Designing a minibinder against a mycobacterial DUF4174 domain

The chemical problem at this site is how to cover a tryptophan, a proline and a leucine while also satisfying the charged and polar side chains around them. The target is a DUF4174 domain-containing protein from Mycobacteriaceae, and the binder is a 65-residue minibinder that meets it with two helices. All structures and outcomes here are computed, and none has been confirmed by experiment.

Target sequence: MIVAAGLRSLRDRCGDDELGDYRWERRPLLVFAPTLSDPRLAETLSRTEASRCDFASRDVMLGQVLATGSSALDGQPVDAEQSKRLRTQFEVDAAAFTVVLIGKDGGEKLRVTGVPDLQHIYAVIDGIPLRGNESRANPRRC

Starting binder: SELLQKFKIMKKLFEKTIEELEQELAKTGSKEVAEKLAEVRAEFKAFKEHYAKEFKKEALRLRNN

Modelled complex:
């Protein structure tokens, strides 16, 4: 099931230290899972790797946020406190599998509770008005 | 500086996109175009506010170090 969720608050007051370095540079795709052994995580990672060039051309950065185990943002390790802050910020329970797409503006653009449809993710990104000129300025590099 | 270069590149993309949507809206009167224009304007405002904070932080680092 695909659920698009907007924050009712205007992104007010949430400090976003873990994602701040990506603001206006990348679009985080956060994959929340209970552990590394979750088969939904494995399938999602496999799909994103198979579509790596399409994701890279849209400035998507993959984040793996585990309730237990080694979490990473764009391949850079994050510790358990950082992982917990991300879960709290996006309201994802430790036992839940959830995938969240975040725009360059820091806003949540898409949320699903299963293995995501990559074509839907592309459609959400490609519908952003800035995206057309962005892609012309930086053509696919893969 | 690297921060200023990133700002200038993105600023140009916003300005071009807004100009194109304004021209298209003037020609067509499309409600969809008006909605896209409003979205980009809101994003540009947020973008400028973000970089204003980043420039302030950079200036403070240089004065304090």
């Amino acid at each position: 099931m695909i659920v698009a969720a907007g924050l009712r608050s205007l992104r007010d007051r949430c400090g976003d230290d873990e994602l701040g370095d990506y603001r206006w540079e990348r679009r985080p795709l956060l994959v929340f899972a209970p552990t590394l052994s979750d088969p939904r995580l494995a399938e999602t990672l496999s799909r994103t790797e198979a579509s790596r060039c399409d994701f890279a051309s849209r400035d998507v950065m993959l984040g793996q946020v585990l309730a237990t185990g080694s979490s990473a943002l764009d391949g850079q390790p994050v510790d358990a406190e950082q992982s917990k802050r991300l879960r709290t910020q996006f309201e994802v329970d430790a036992a839940a599998f959830t995938v969240v797409l975040i725009g360059k503006d820091g806003g949540e653009k898409l949320r699903v509770t299963g293995v995501p449809d990559l074509q839907h993710i592309y459609a959400v990104i490609d519908g952003i008005p800035l995206r057309g000129n962005e892609s012309r300025a930086n053509p696919r590099r893969c | 500086s690297e921060l200023l270069q990133k700002f200038k590149i993105m600023k140009k993309l916003f300005e071009k996109t807004i100009e194109e949507l304004e021209q298209e809206l003037a020609k067509t009167g499309s409600k969809e175009v008006a909605e896209k224009l409003a979205e980009v304007r809101a994003e540009f405002k947020a973008f400028k506010e973000h970089y204003a904070k980043e420039f302030k932080k950079e200036a403070l680092r240089l004065r304090n170090n």

In the starting model, binder F14, F47, H50 and Y51 gather around target W24, a loop residue, and binder K6 pairs with the neighbouring E25. Binder helix 1 runs along target L130 and N133, while helix 2 rests on target P129. Each trial is compared with the reference, meaning the best design so far.

1. When F14E/F47V is introduced, the predicted complex is far weaker. Both binder phenylalanines lie against target W24, with F14 also reaching L130, and without them the binder cannot be placed reliably. Losing this aromatic cover is the likely cause, though the effects of the two mutations cannot be separated.

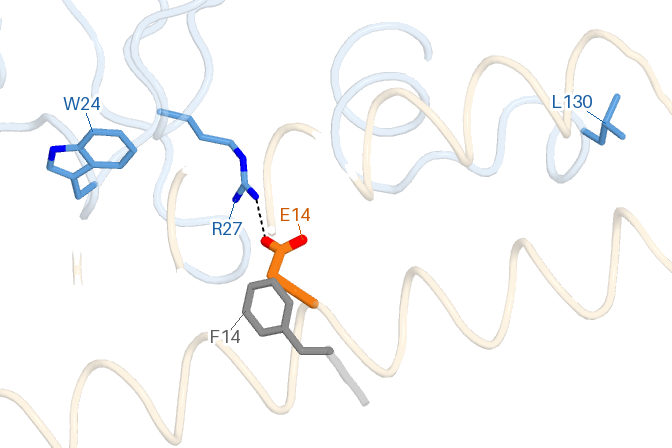
Binder F14E near target W24, R27 and L130, with the old side chain gray, the new one orange and target residues blue. These views use one predicted model apiece and draw its polar contacts as dashes; only those that persist from model to model count as bonds in the text.

2. Put simply, L60E is predicted to leave the binder sticking about as before. Neither side chain at this late helix 2 position keeps contact with the target, so the new charge probably goes unnoticed.

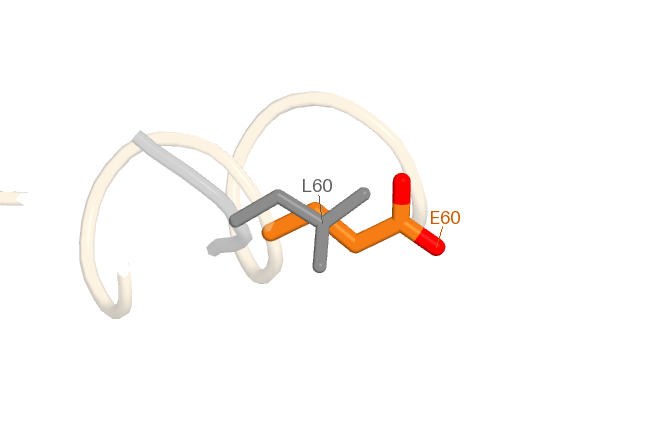
Binder L60E, with no target residue near enough to draw.

3. Introduced into the reference, K36D produces essentially no change in predicted binding. Lysine and aspartate both rest against target P129 from helix 2, and a contact with proline offers little reason to prefer either charge.

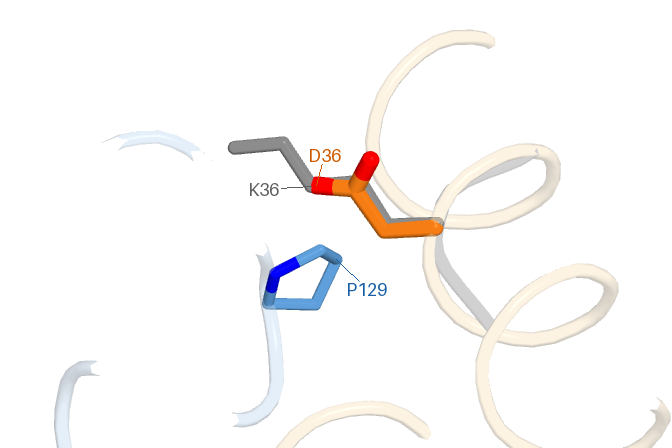
Binder K36D beside target P129, with the old binder overlaid on the new pose.

4. For V40A, predicted binding improves. Alanine on helix 2 still touches target P129, while binder K36 trades its P129 contact for a hydrogen bond to the target G127 backbone, and binder T17 leaves target L130. The smaller side chain may let the helix settle better against the loop. V40A joins the reference.

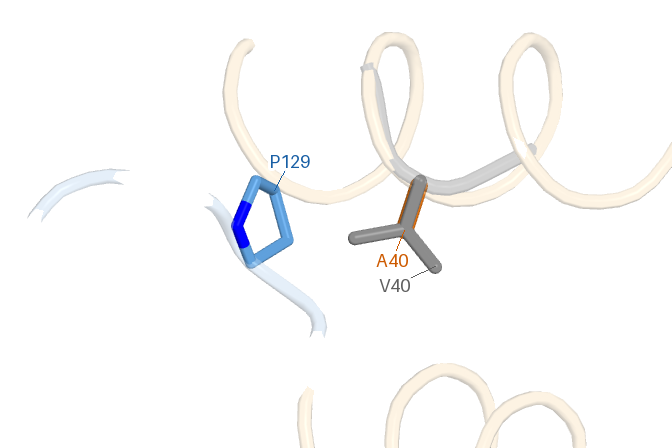
Binder V40A beside target P129, with the old binder overlaid on the new pose.

5. Relative to the reference, K6Q gives a poorer predicted binder. The helix 1 lysine forms a salt bridge with target E25, whereas neutral glutamine only grazes it. That suggests the positive charge is what counts here.

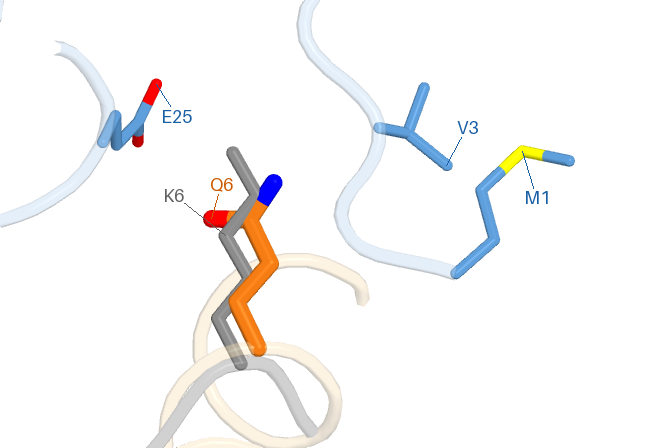
Binder K6Q near target M1, V3 and E25.

6. So, Q5R versus the reference: they are predicted to bind about equally. Although next to binder K6, position 5 makes no lasting target contact with either side chain. A positive charge seems to need a partner to be useful.

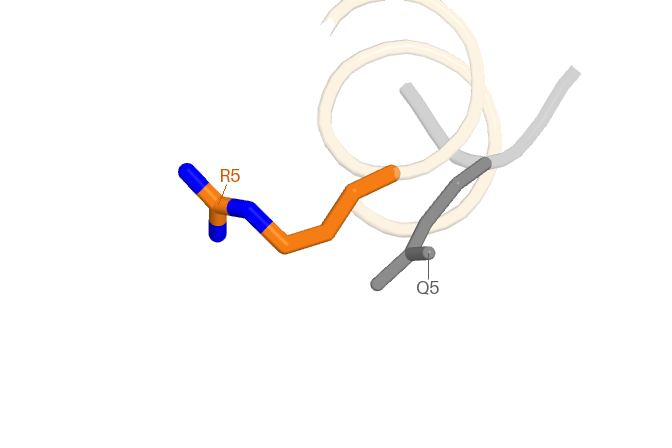
Binder Q5R, with no target residue within drawing range.

7. When M10T/E39F is introduced, the modelled complex is weaker. On helix 1, threonine loses methionine's faint contact with target W24 and L130, while on helix 2 phenylalanine meets P129 as glutamate does. Binder K36 gives up its bond to target G127 and returns to P129. New contacts, from binder E20 to target R136 and binder E43 to target W24, apparently fail to compensate. Either mutation could be responsible.

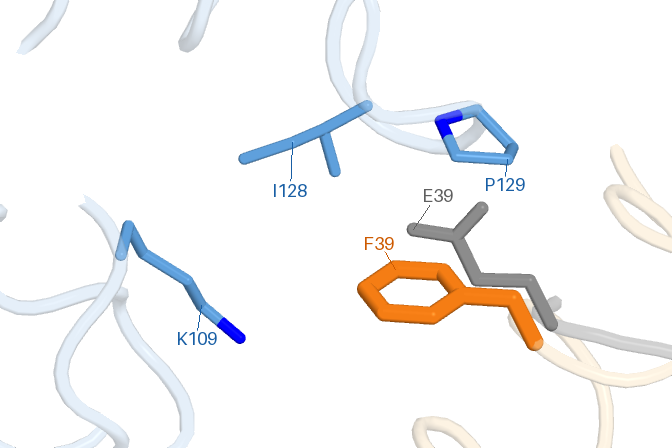
Binder E39F near target K109, I128 and P129.

8. Put simply, H50W is predicted to make the binder stick more tightly. Tryptophan keeps histidine's contacts from helix 2 to target R23 and W24. Binder K6 and M10 now also lie against W24, and K6 hydrogen-bonds to its backbone. The broader ring plausibly helps seat this loop against both helices. H50W is carried forward.

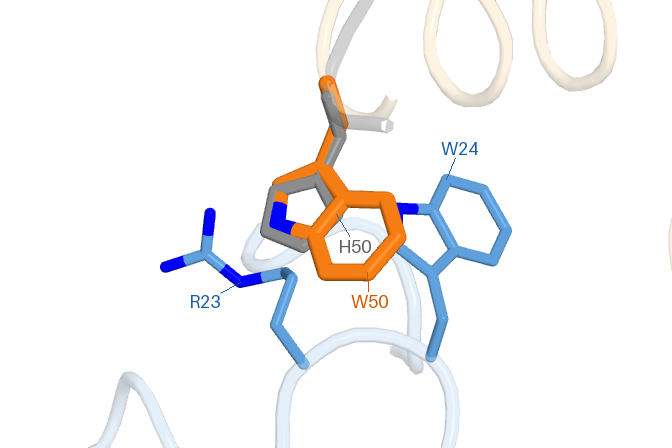
Binder H50W beside target R23 and W24.

9. Introduced into the reference, A46W produces a loss in predicted binding. The helix 2 alanine only brushes target W24. Tryptophan instead reaches target R8, and binder M10 loses its W24 contact, so the added bulk may disturb the existing fit.

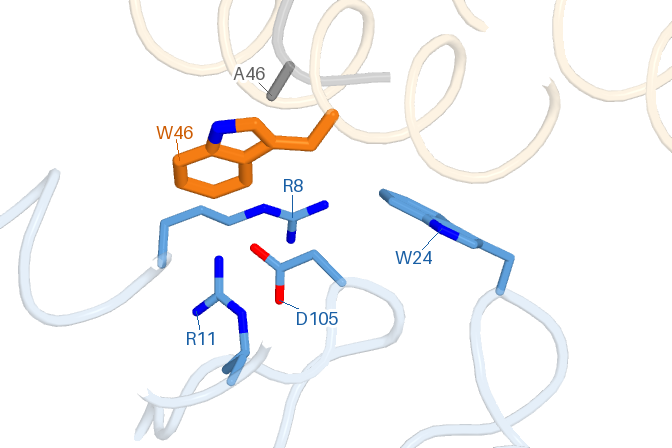
Binder A46W among target R8, R11, W24 and D105.

10. For A40M, predicted binding worsens sharply. Methionine reaches target L130 as well as P129, and the binder shifts. Helix 1 gains contacts with target L130, E134 and R136, but binder K6 and M10 let go of W24. The longer side chain appears to lever the binder out of position.

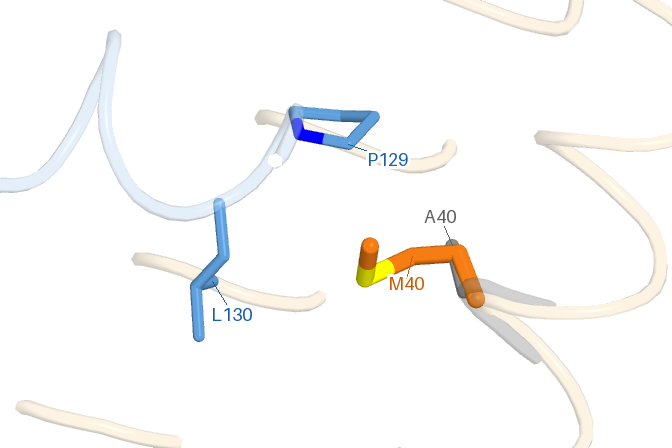
Binder A40M beside target P129 and L130, with the old binder overlaid on the new pose.

11. Relative to the reference, E39G/A40F gives a far poorer predicted binder. Both original residues touch target P129, and the variant has no dependable binding arrangement. Glycine could loosen helix 2 and phenylalanine could crowd the proline, but this trial alone cannot distinguish the two.

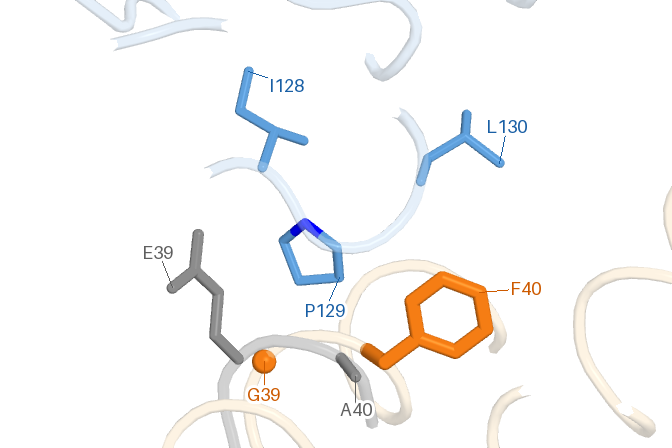
Binder E39G/A40F near target I128, P129 and L130.

12. So, A46Y versus the reference: the variant is expected to bind more weakly. Tyrosine meets target L7 in place of alanine's light touch on W24, and binder T17 regains target L130. These contacts do not explain the loss, although tryptophan also fares poorly here.

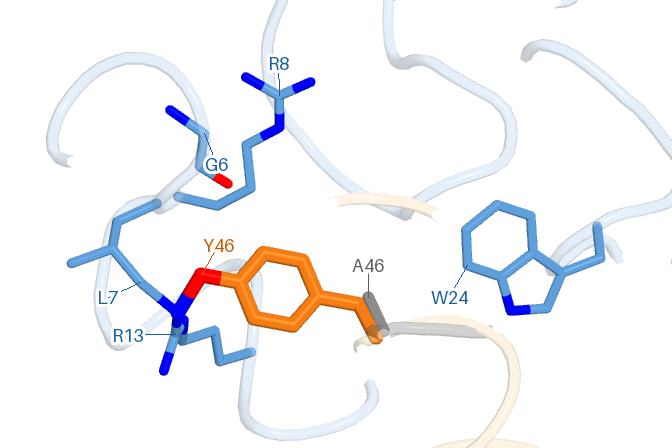
Binder A46Y near target L7, R8 and W24, with the old binder overlaid on the new pose.

13. When A40F is introduced alone, the predicted complex is far weaker. Alanine's fit against target P129 gives way to an uncertain placement of the binder. Phenylalanine is therefore enough to do this without E39G, probably because there is no room for its ring.

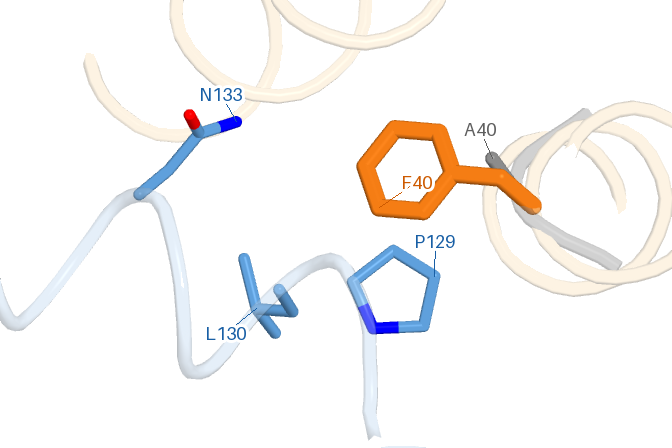
Binder A40F near target P129, L130 and N133.

14. Put simply, E43D leaves the predicted grip about the same. The shorter acid on helix 2 still sits near target D105, so the like-charge pairing remains. Binder K16 is no longer close to target R136, with no evident benefit.

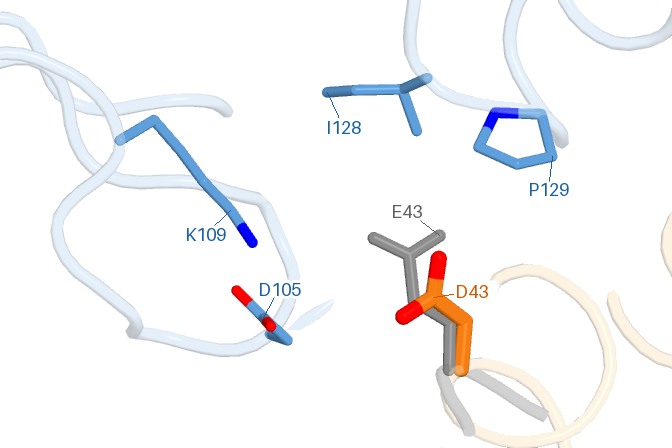
Binder E43D near target D105, K109, I128 and P129.

15. Introduced into the reference, F14N lowers predicted binding. Phenylalanine spans target W24 and L130 from helix 1, whereas asparagine scarcely reaches L130. Binder K6 also stops lying against W24. A new salt bridge from binder E20 to target R136 seems too little to replace the nonpolar contact.

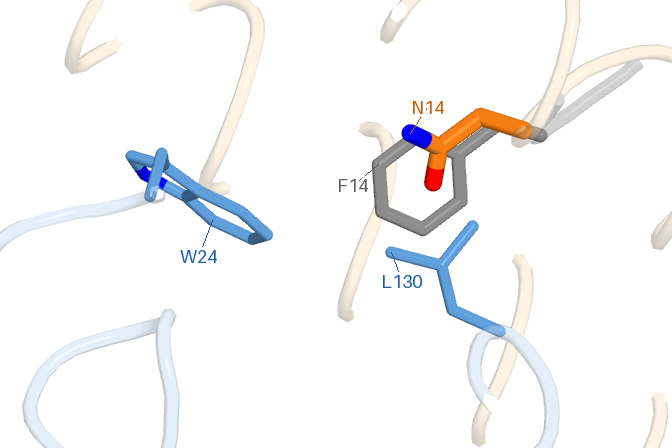
Binder F14N beside target W24 and L130.

16. For F14W/F47Y, predicted binding worsens greatly. Both larger rings keep their target partners, W24 and L130 for position 14 and W24 for position 47, yet the binder shifts. It gains contacts at target R136 and P129 while binder K6 and M10 lose W24. Exact ring shape may matter at one or both positions.

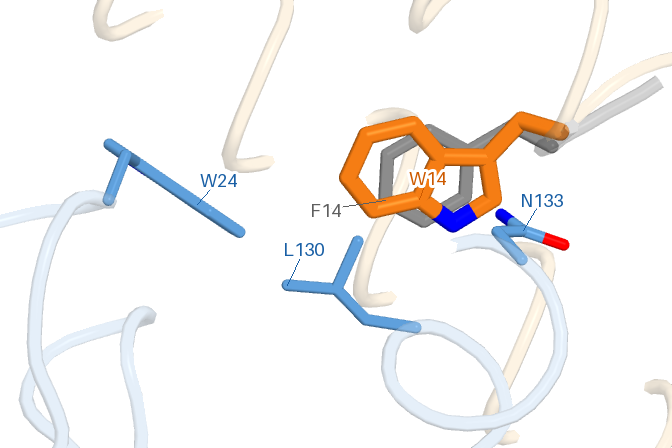
Binder F14W near target W24, L130 and N133.

17. Relative to the reference, K36E/A40V gives a much poorer predicted binder. Both new residues touch target P129, but the lysine's hydrogen bond to target G127 disappears, as does binder E39's contact with P129. Glutamate cannot donate that bond, and valine reverses an earlier gain, so both may contribute. The harmless K36D in trial 3 has no such bond to lose.

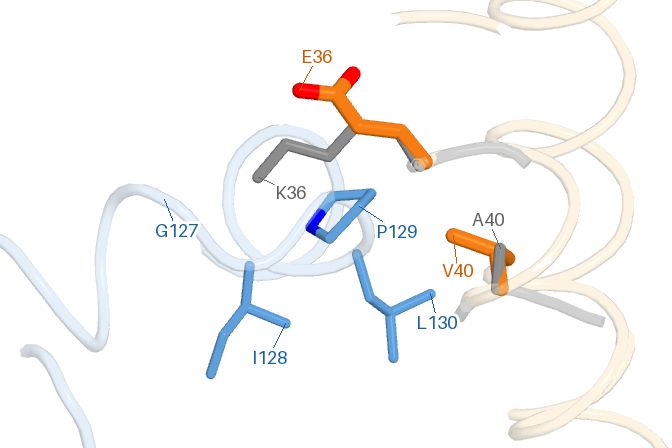
Binder K36E/A40V beside target G127, I128, P129 and L130.

18. So, E2Y/A46K versus the reference: the variant is predicted to bind more tightly. Early in helix 1, tyrosine hydrogen-bonds to target E25, where glutamate has no steady partner. On helix 2, lysine replaces alanine's glancing W24 contact with a salt bridge to target D105. Both suit the acidic rim, so neither can take sole credit. The pair joins the reference.

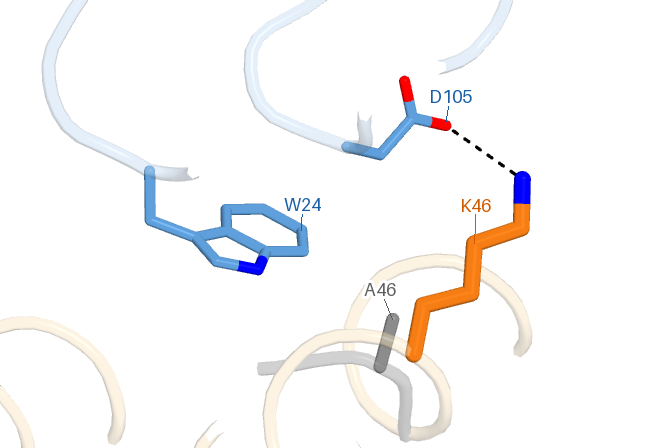
Binder A46K near target W24 and D105.

19. When M10W/F14T is introduced, the computed complex is weaker. Binder position 10 moves from target W24 to N133 and E134, while position 14 keeps L130, drops W24 and hydrogen-bonds to N133. The binder shifts, and its K16 and E20 lose N133. Uncovering W24 is a plausible cost of the pair.

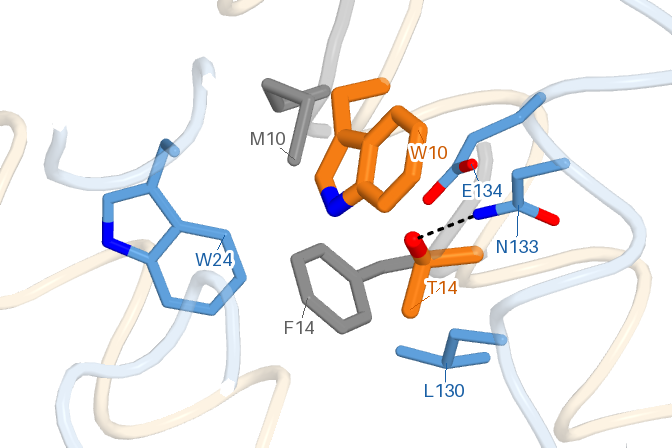
Binder M10W/F14T near target W24, L130, N133 and E134.

The best design overall comes from trial 18 and carries E2Y/V40A/A46K/H50W. Its interface is confidently modelled, and its predicted binding is far better than that of the start.

Final binder: SYLLQKFKIMKKLFEKTIEELEQELAKTGSKEVAEKLAEARAEFKKFKEWYAKEFKKEALRLRNN

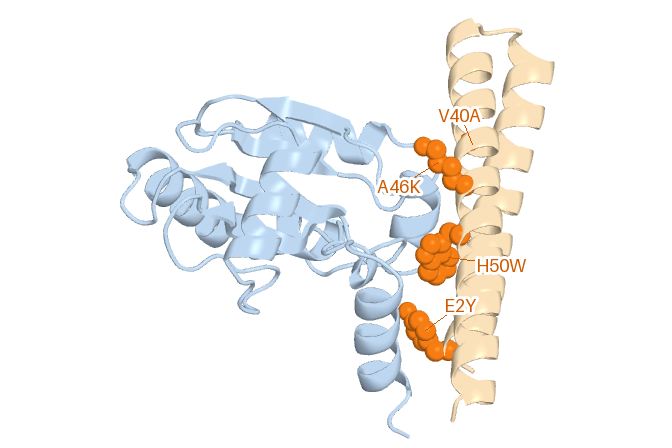
The whole final complex, with the target pale blue, the binder pale orange and side chains that differ from the start as orange spheres.

The predictions favor a binder that wraps target W24 in nonpolar side chains: M10, F14, F47 and W50, with F14 also covering target L130. Opposite target P129, they favor alanine at binder position 40 over every larger residue tried. Around this core they favor matched polar partners, namely binder K6 at target E25 and, tested only together, binder Y2 at E25 and K46 at D105. Hydrogen bonds from binder K36 to the target G127 backbone, and from binder T17 and E20 to target N133, complete the modelled interface, though their separate worth is untested.

What the predictions disfavor is bulk at binder position 40, large aromatics at 46, small polar or acidic residues at 14, and loss of the positive charge at 6. Be wary, too, of any mutation that gains contacts elsewhere while loosening the hold on target W24.